A binder for this site on the DUF6673 domain-containing protein has to cover a long, mostly helical surface where nonpolar side chains lie among lysines, arginines and glutamates. The difficulty is burying the greasy parts without stranding the charges beside them.

The target sequence was: MNIFDKEFAFSSLNANDIERLEQAKAKLEKAEEAERQRAQQTPNMSYAEGIRGQCRIVEAFVDDVLGEGSAAALGLDGNDLGKALTVMTELTRAANQEKQKFDPSLLAPQLNREQRRKAKRRRHHG

The starting design, a 90-residue minibinder with three helices, was: MEEEEIEKLLKLLERAFKRLEELLEELIEEEEDEEEKEYFKEILKQAKKGRKEARKALKSGKKGGGGKPAVFFLVFEFLRFIRKFLTINL

Folding the sequences together gives this model.
Amino acid sequence: MNIFDKEFAFSSLNANDIERLEQAKAKLEKAEEAERQRAQQTPNMSYAEGIRGQCRIVEAFVDDVLGEGSAAALGLDGNDLGKALTVMTELTRAANQEKQKFDPSLLAPQLNREQRRKAKRRRHHG
Amino acid sequence: MEEEEIEKLLKLLERAFKRLEELLEELIEEEEDEEEKEYFKEILKQAKKGRKEARKALKSGKKGGGGKPAVFFLVFEFLRFIRKFLTINL
């Protein structure tokens, strides 16, 4: 997987990588909800504290998906939320491109597509 | 100083939502399955709404408002959108 001309070890055909992504998404959702509640209970939270809270959440997600140290390698330092959000957008793009590279349907597309479509349709009768 | 930082982050959020819209438009164009294409189009509508809300918050900031709550609400919305996108693709 390539992000900003840096290569990361992630494959949509690797079961460990997919499991890490699923776990990372669940952790992200939990962390966002916890941060939302903390912000509501702390109305005097400074802007800088809010920024750092969001950066922490995003950087943990990046490391969970791409491997430890990946957020730092992408230039995230816990203080720049704008850069963190930009990295999240590019991670989404790169993940989609990686799936397309390793999709077995690109090697035998008619067979895989037909099998998936038949599996989706429980009622062929219609 | 704080108001200036909030304005910068709102502009970045507007661009970030726009970037995700562009990614979705590419996926919609390439997708052959009509059910998946329709699902991507629904998410695209939500991303456009998020971008409009960021722009609306920028306009409110011109009247001495904007506020920290609006910025962080939009960050939460953006991250929710990312999770929906990654669920669909992986």
């Amino acid at each position: 997987m390539n992000i900003f001309d840096k290569e990361f070890a992630f494959s949509s055909l690797n079961a460990n990588d997919i499991e890490r992504l699923e776990q990372a998404k669940a952790k992200l959702e939990k962390a966002e909800e916890a941060e939302r509640q903390r912000a509501q209970q702390t109305p005097n939270m400074s802007y800088a504290e809010g920024i750092r809270g969001q950066c922490r959440i995003v950087e943990a997600f990046v490391d969970d998906v791409l491997g430890e140290g990946s957020a730092a390698a992408l230039g995230l330092d816990g203080n720049d939320l704008g850069k963190a959000l930009t990295v999240m957008t590019e991670l989404t793009r790169a993940a989609n491109q990686e799936k397309q590279k390793f999709d077995p349907s690109l090697l035998a597309p008619q067979l895989n597509r037909e099998q998936r479509r038949k599996a989706k349709r429980r009622r062929h009768h219609g | 100083m704080e108001e200036e930082e909030i304005e910068k982050l709102l502009k970045l959020l507007e661009r970030a939502f726009k970037r995700l819209e562009e990614l979705l438009e590419e996926l919609i164009e390439e997708e052959e399955d009509e059910e998946e294409k329709e699902y991507f189009k629904e998410i695209l509508k939500q991303a456009k709404k998020g971008r409009k809300e960021a722009r609306k918050a920028l306009k409110s900031g011109k009247k001495g408002g904007g506020g920290k709550p609006a910025v962080f609400f939009l960050v939460f919305e953006f991250l929710r959108f990312i999770r929906k996108f990654l669920t669909i693709n992986l």

All structures and binding effects here were computed, and none was measured. A script chose the changes, making each set on the best design so far, called the parent.

In trial 1, the binder with A16Y/T87P was predicted to underperform the parent by a wide margin. Binder Ala16 in helix 1 had only grazed target Thr89, while Thr87, in the binder's tail after helix 3, had hydrogen-bonded to target Lys25. The variant could not be placed reliably. A crowding tyrosine or a backbone-restricting proline might have been responsible.

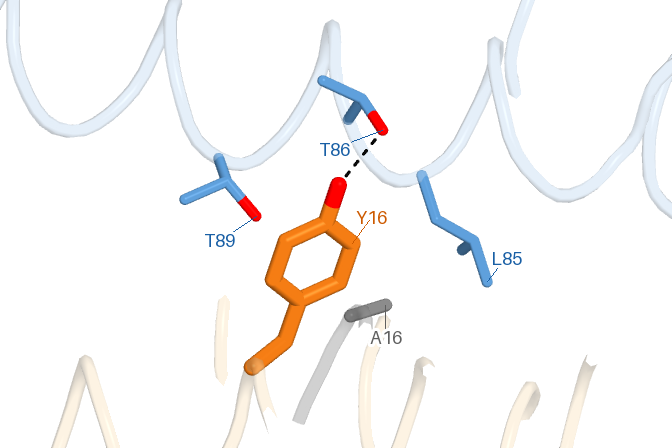
A16Y is shown near target Leu85, Thr86 and Thr89, with the old side chain gray, the new one orange and target residues blue. Only one of the repeated predictions is pictured each time, with dashes for its possible hydrogen bonds; some don't hold up in repeat predictions, and the text doesn't count them.

Trial 2 evaluated E5K/L20M, and this binder was expected to bind about as strongly as the parent. In helix 1, binder Lys5 still lay against target Tyr47 but lacked the earlier backbone hydrogen bond. Binder Met20 reached target Thr89 and Thr92, where leucine had just brushed Thr89. A small loss and gain may have cancelled, and neither change was kept.

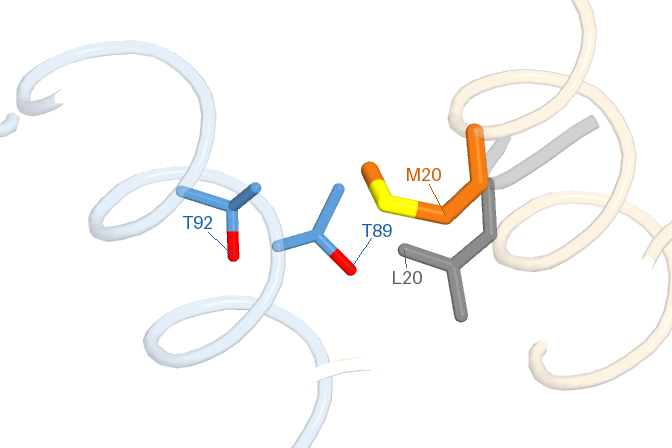
L20M is shown with target Thr89 and Thr92.

Trial 3 made the changes E2I/F78I, and the predicted outcome was a steep decline. Binder Glu2 had rested on target Tyr47, and Phe78 in helix 3 on target Leu85. Neither isoleucine held a steady contact, the binder shifted, and helix 1 lost packing against target Leu81, Leu85 and Thr89. Isoleucine perhaps lacked the ring's reach, though neither change was tested alone.

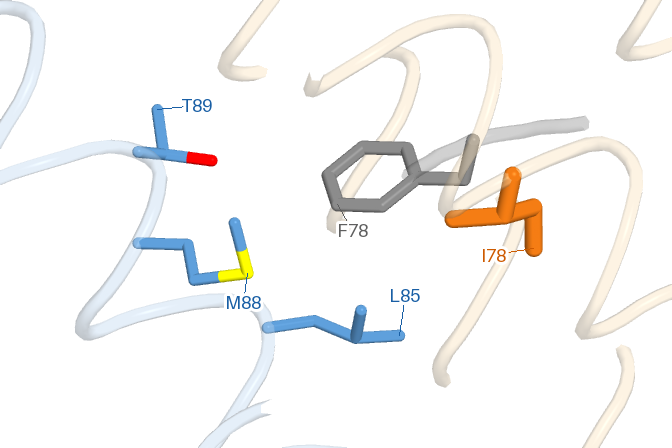
F78I is shown with target Leu85, Met88 and Thr89.

For the K68R/L79A variant in trial 4, the computed result was a large loss relative to the parent. In helix 3, binder Lys68 had leaned on target Tyr47, and binder Leu79 had spanned target Glu32, Val58 and Met88. No dependable pose emerged. Alanine plausibly left a hollow in the middle of the interface, but the arginine may also have contributed.

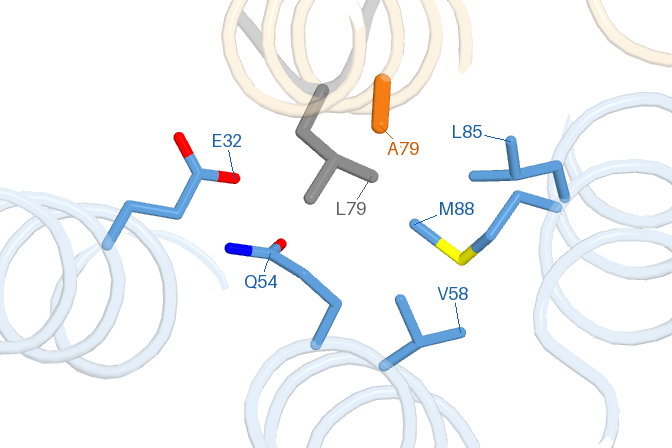
L79A is shown with the variant laid onto the earlier design's pose, near target Glu32, Val58 and Met88.

In trial 5, A16T/E32D pushed predicted binding basically nowhere, so the parent stayed. Binder Thr16 touched target Thr89 as lightly as alanine had. Shortening the binder's loop residue Glu32 to aspartate removed its salt bridge with target Arg113, suggesting that this pair was worth little, as is common for charges exposed to water.

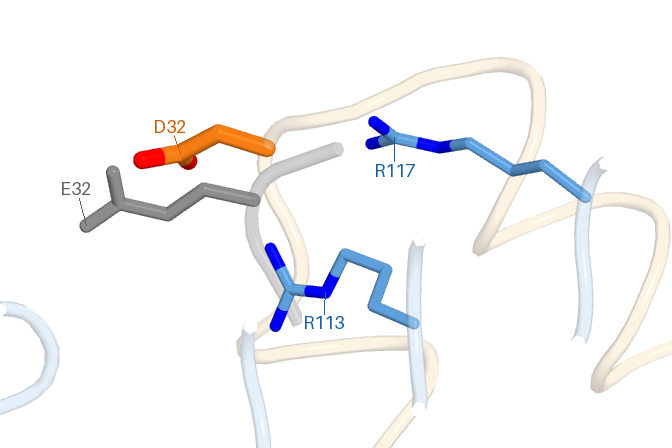
E32D is shown with target Arg113 and Arg117.

Engineered into the parent in trial 6, E36R/L90F roughly preserved modelled binding. Binder Arg36 in helix 2 brought a like charge near target Lys99. At the binder's terminus, Phe90 retained leucine's contact with target Leu21, adding packing on target Ile18 and a backbone hydrogen bond to Lys99. The repulsion, or contacts lost elsewhere, may have offset those additions, and the pair was dropped.

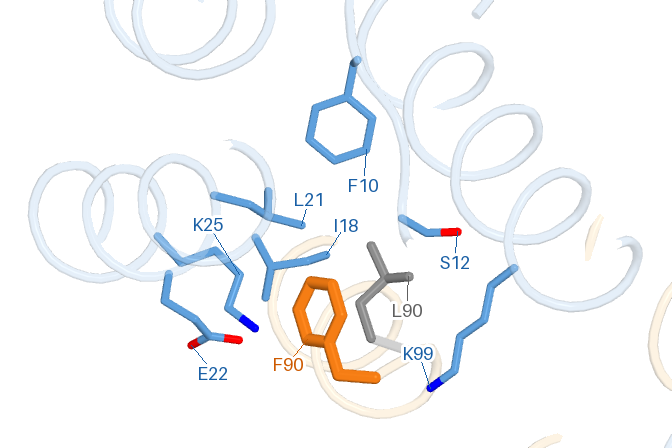
L90F is shown among target residues including Ile18, Leu21 and Lys99.

In trial 7, the binder with I6Y/F72T about matched the parent in the prediction and was not adopted. Binder Tyr6 met target Tyr47, as isoleucine had. In helix 3, Phe72 had covered target Tyr47, Gly50, Ile51 and Gln54, whereas threonine hydrogen-bonded to Gln54. That bond and new contacts elsewhere, including binder Leu9 against target Ile51, may have compensated for the missing ring.

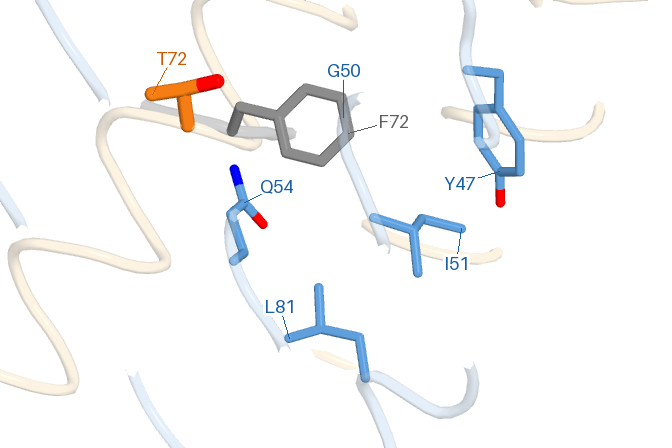
F72T is shown with target Tyr47, Gly50, Ile51, Gln54 and Leu81.

Trial 8 evaluated I6Y/T87Y, and this binder was predicted to bind more weakly than the parent. This time binder Tyr6 hardly reached target Tyr47. Binder Tyr87 replaced threonine's hydrogen bond to target Lys25 with packing and a backbone hydrogen bond there. The tail looked no poorer, so the contacts did not clearly explain the loss.

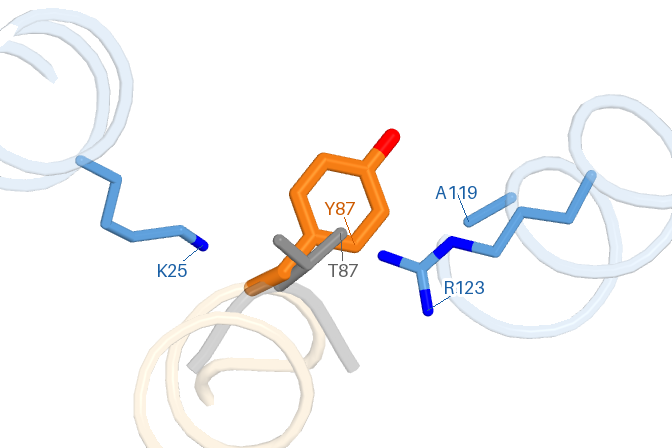
T87Y is shown with target Lys25, Ala119 and Arg123.

Trial 9 made the changes L9G/E32K, and the predicted outcome was a large improvement, making this the new parent. Binder Leu9 had sat against target Leu81, while glycine only skimmed target Tyr47. Binder Lys32 gave up the salt bridge to target Arg113 and found no steady partner.

The gains appeared elsewhere in helix 1. Binder Ala16 settled on target Leu85, binder Glu26 paired with target Arg93, and binder Arg19 left target Thr89 and Glu90 to hydrogen-bond with Thr86. Removing the leucine may have let the helix seat differently, but neither change could be credited alone.

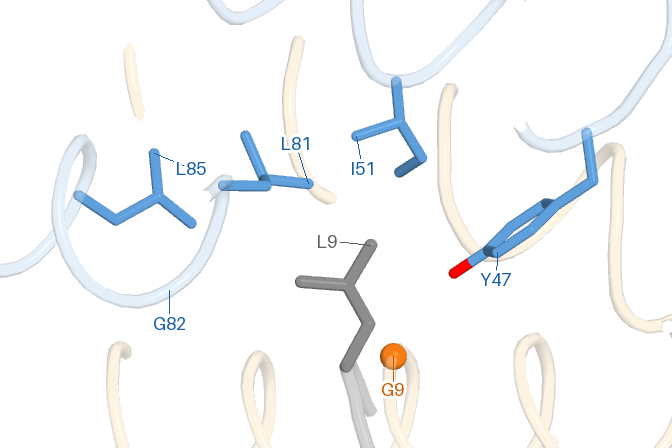
L9G is shown with target Tyr47, Ile51, Leu81, Gly82 and Leu85.

For L12K/L86I in trial 10, the computed result was a heavy loss relative to the new parent. Binder Lys12 turned a faint contact with target Gly82 into a salt bridge with target Asp80. In the tail, however, Leu86 had nestled among target Leu21, Phe61, Leu91 and Thr92, with a backbone hydrogen bond to target Lys25. Isoleucine only grazed Phe61 and Thr92, and the binder moved. Branching next to the backbone may have fitted this pocket poorly.

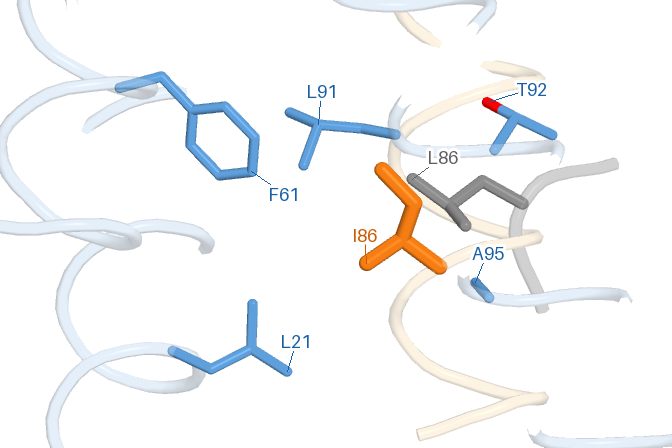
L86I is shown with the old binder laid onto the new pose, near target Leu21, Phe61, Leu91 and Thr92.

In trial 11, E25K/K68M pushed predicted binding sharply downward. Binder position 25 had no steady contact before or after. Binder Met68 still lay on target Tyr47 but could not make lysine's hydrogen bond to the backbone of target Met45. The pose changed, and binder Glu2 and Glu5 came off Tyr47. That hydrogen bond may have helped anchor this end, although the charge reversal could have acted at a distance.

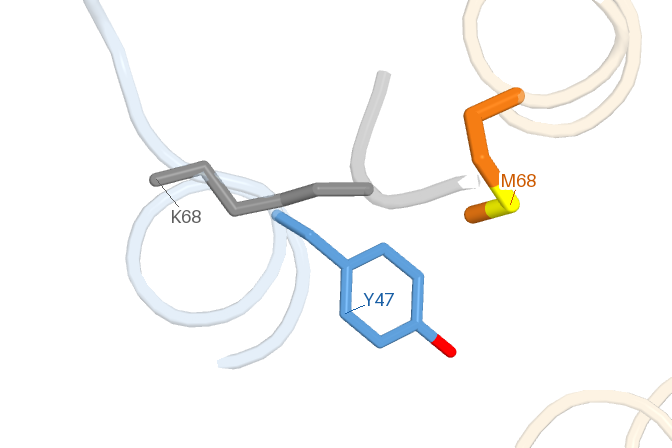
K68M is shown beside target Tyr47, with the old binder laid onto the new pose.

Engineered into the parent in trial 12, T87L/I88P tightened modelled binding, and both changes were carried forward. Binder Thr87 had by then only brushed target Glu22 and Lys25, whereas leucine packed against target Leu21, Lys25, Phe61 and Thr92. Binder Ile88 had contacted target Phe10, Ser12 and Leu21, while proline lay on target Ala95 and Asn96. Leucine probably suited this largely nonpolar patch, and proline may have held the tail in a helpful shape.

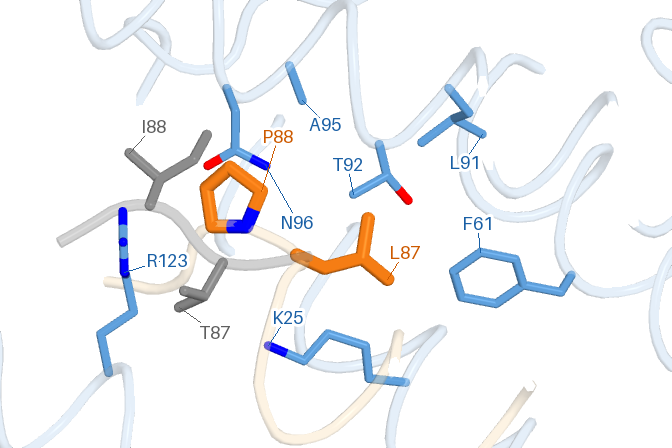
T87L/I88P is shown with target residues including Lys25, Phe61, Thr92, Ala95 and Asn96.

In trial 13, the binder with E29A/F76D/L90V was predicted to outbind the parent and replaced it. In helix 3, Phe76 had leaned on target Glu32, whereas aspartate formed a salt bridge with target Arg36, despite sitting near that glutamate. Binder position 29 still had no steady contact, and Val90 lost leucine's light touch on target Ile18 and Glu22. Trading a ring for a charge partner on this polar patch was the likeliest benefit, though it was not isolated.

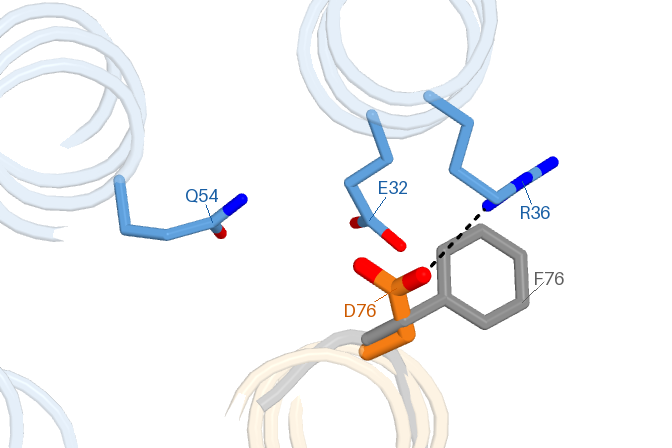
F76D is shown with target Glu32, Arg36 and Gln54.

Trial 14 evaluated F78W/K84T, and this binder was expected to bind more weakly than the parent. Binder Trp78 kept the contact with target Leu85 and added target Met88, while binder position 84 had no steady partner either way. However, the pose shifted, breaking polar links to target Lys25, Gln97 and Lys99. The larger ring may have gained local packing at the expense of the overall fit.

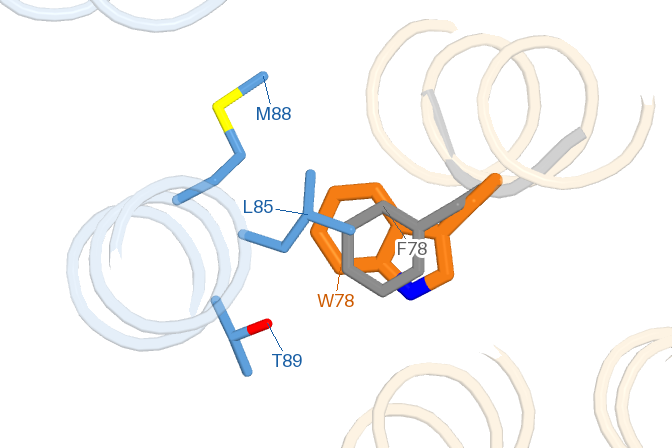
F78W is shown with target Leu85, Met88 and Thr89.

Trial 15 made the changes F72L/V90I, and the predicted outcome was a severe decline. Binder Leu72 retained target Gly50 but lost Tyr47, Ile51 and Gln54, while binder Ile90 picked up target Ile18. Distant hydrogen bonds to target Gln97 and Gln100 also disappeared. Losing the ring probably hurt. Threonine had been tolerated here, but it offered a hydrogen bond and came with Tyr6 in a parent that still had Leu9.

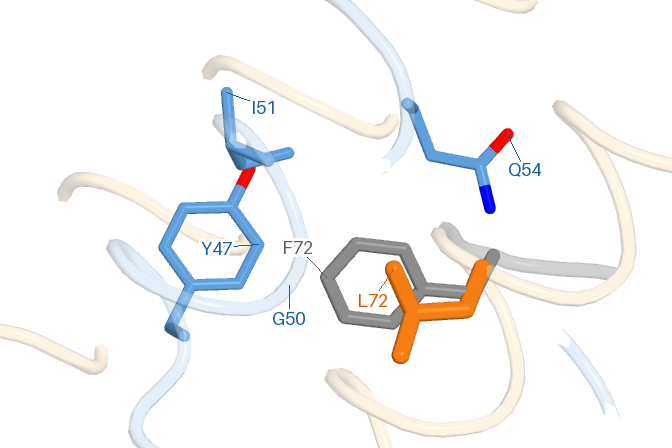
F72L is shown with target Tyr47, Gly50, Ile51 and Gln54.

For V71F/L86N in trial 16, the computed result was a loss relative to the parent. Binder Phe71 in helix 3 extended valine's contact with target Tyr47 to Ile51 and Leu81. Binder Asn86 abandoned leucine's nonpolar pocket for a backbone hydrogen bond to target Lys99. The pose moved, and binder Leu87 left target Phe10 and Ser12. As with isoleucine, a poorly filled pocket was a plausible cause.

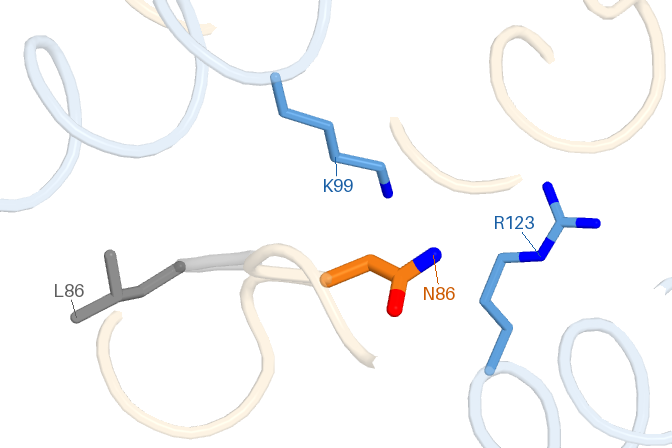
L86N is shown with the old binder laid onto the new pose, near target Lys99 and Arg123.

The best design overall came from trial 13 and carried L9G/E29A/E32K/F76D/T87L/I88P/L90V. It was predicted to bind far better than the start, with a confidently modelled interface.

Its sequence was: MEEEEIEKGLKLLERAFKRLEELLEELIAEEKDEEEKEYFKEILKQAKKGRKEARKALKSGKKGGGGKPAVFFLVDEFLRFIRKFLLPNV

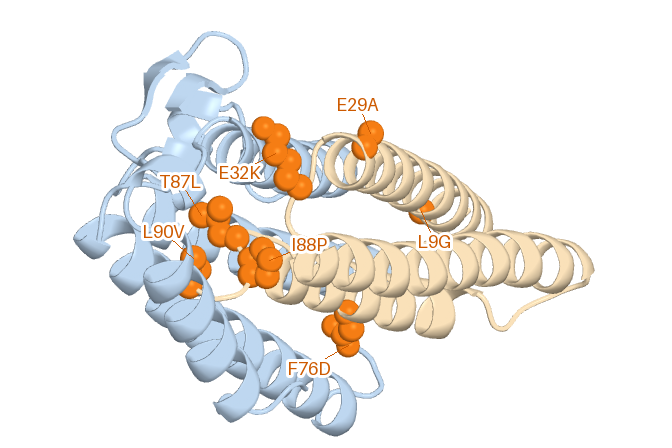
The whole final complex is shown with the target pale blue, the binder pale orange and side chains that differ from the start as orange spheres.

Taken together, the predictions favored well-fitted nonpolar side chains along binder helix 3 and the tail, with the caveat that every change came in combination. These were Phe72 over target Tyr47, Gly50, Ile51 and Gln54, Phe78 on target Leu85, Leu79 by target Val58, and Leu86 among target Leu21, Phe61 and Leu91. Binder Leu87 extended that patch, finishing against target residues including Phe10, Leu21 and Ala95.

Around this core they favored polar partners: binder Lys68 for the target's Met45 backbone, Asp76 for target Arg36, Arg83 for target Glu29 and Glu32, and Glu26 for target Arg93. Glycine at binder position 9 together with lysine at 32 gave the largest predicted gain. The predictions went against variants that shrank binder Leu79, resized Phe78, replaced Leu86 or Lys68, put proline or tyrosine at 87, or removed the Phe72 ring without compensation. They also disfavored extra local contacts when these came with a shift of the whole binder.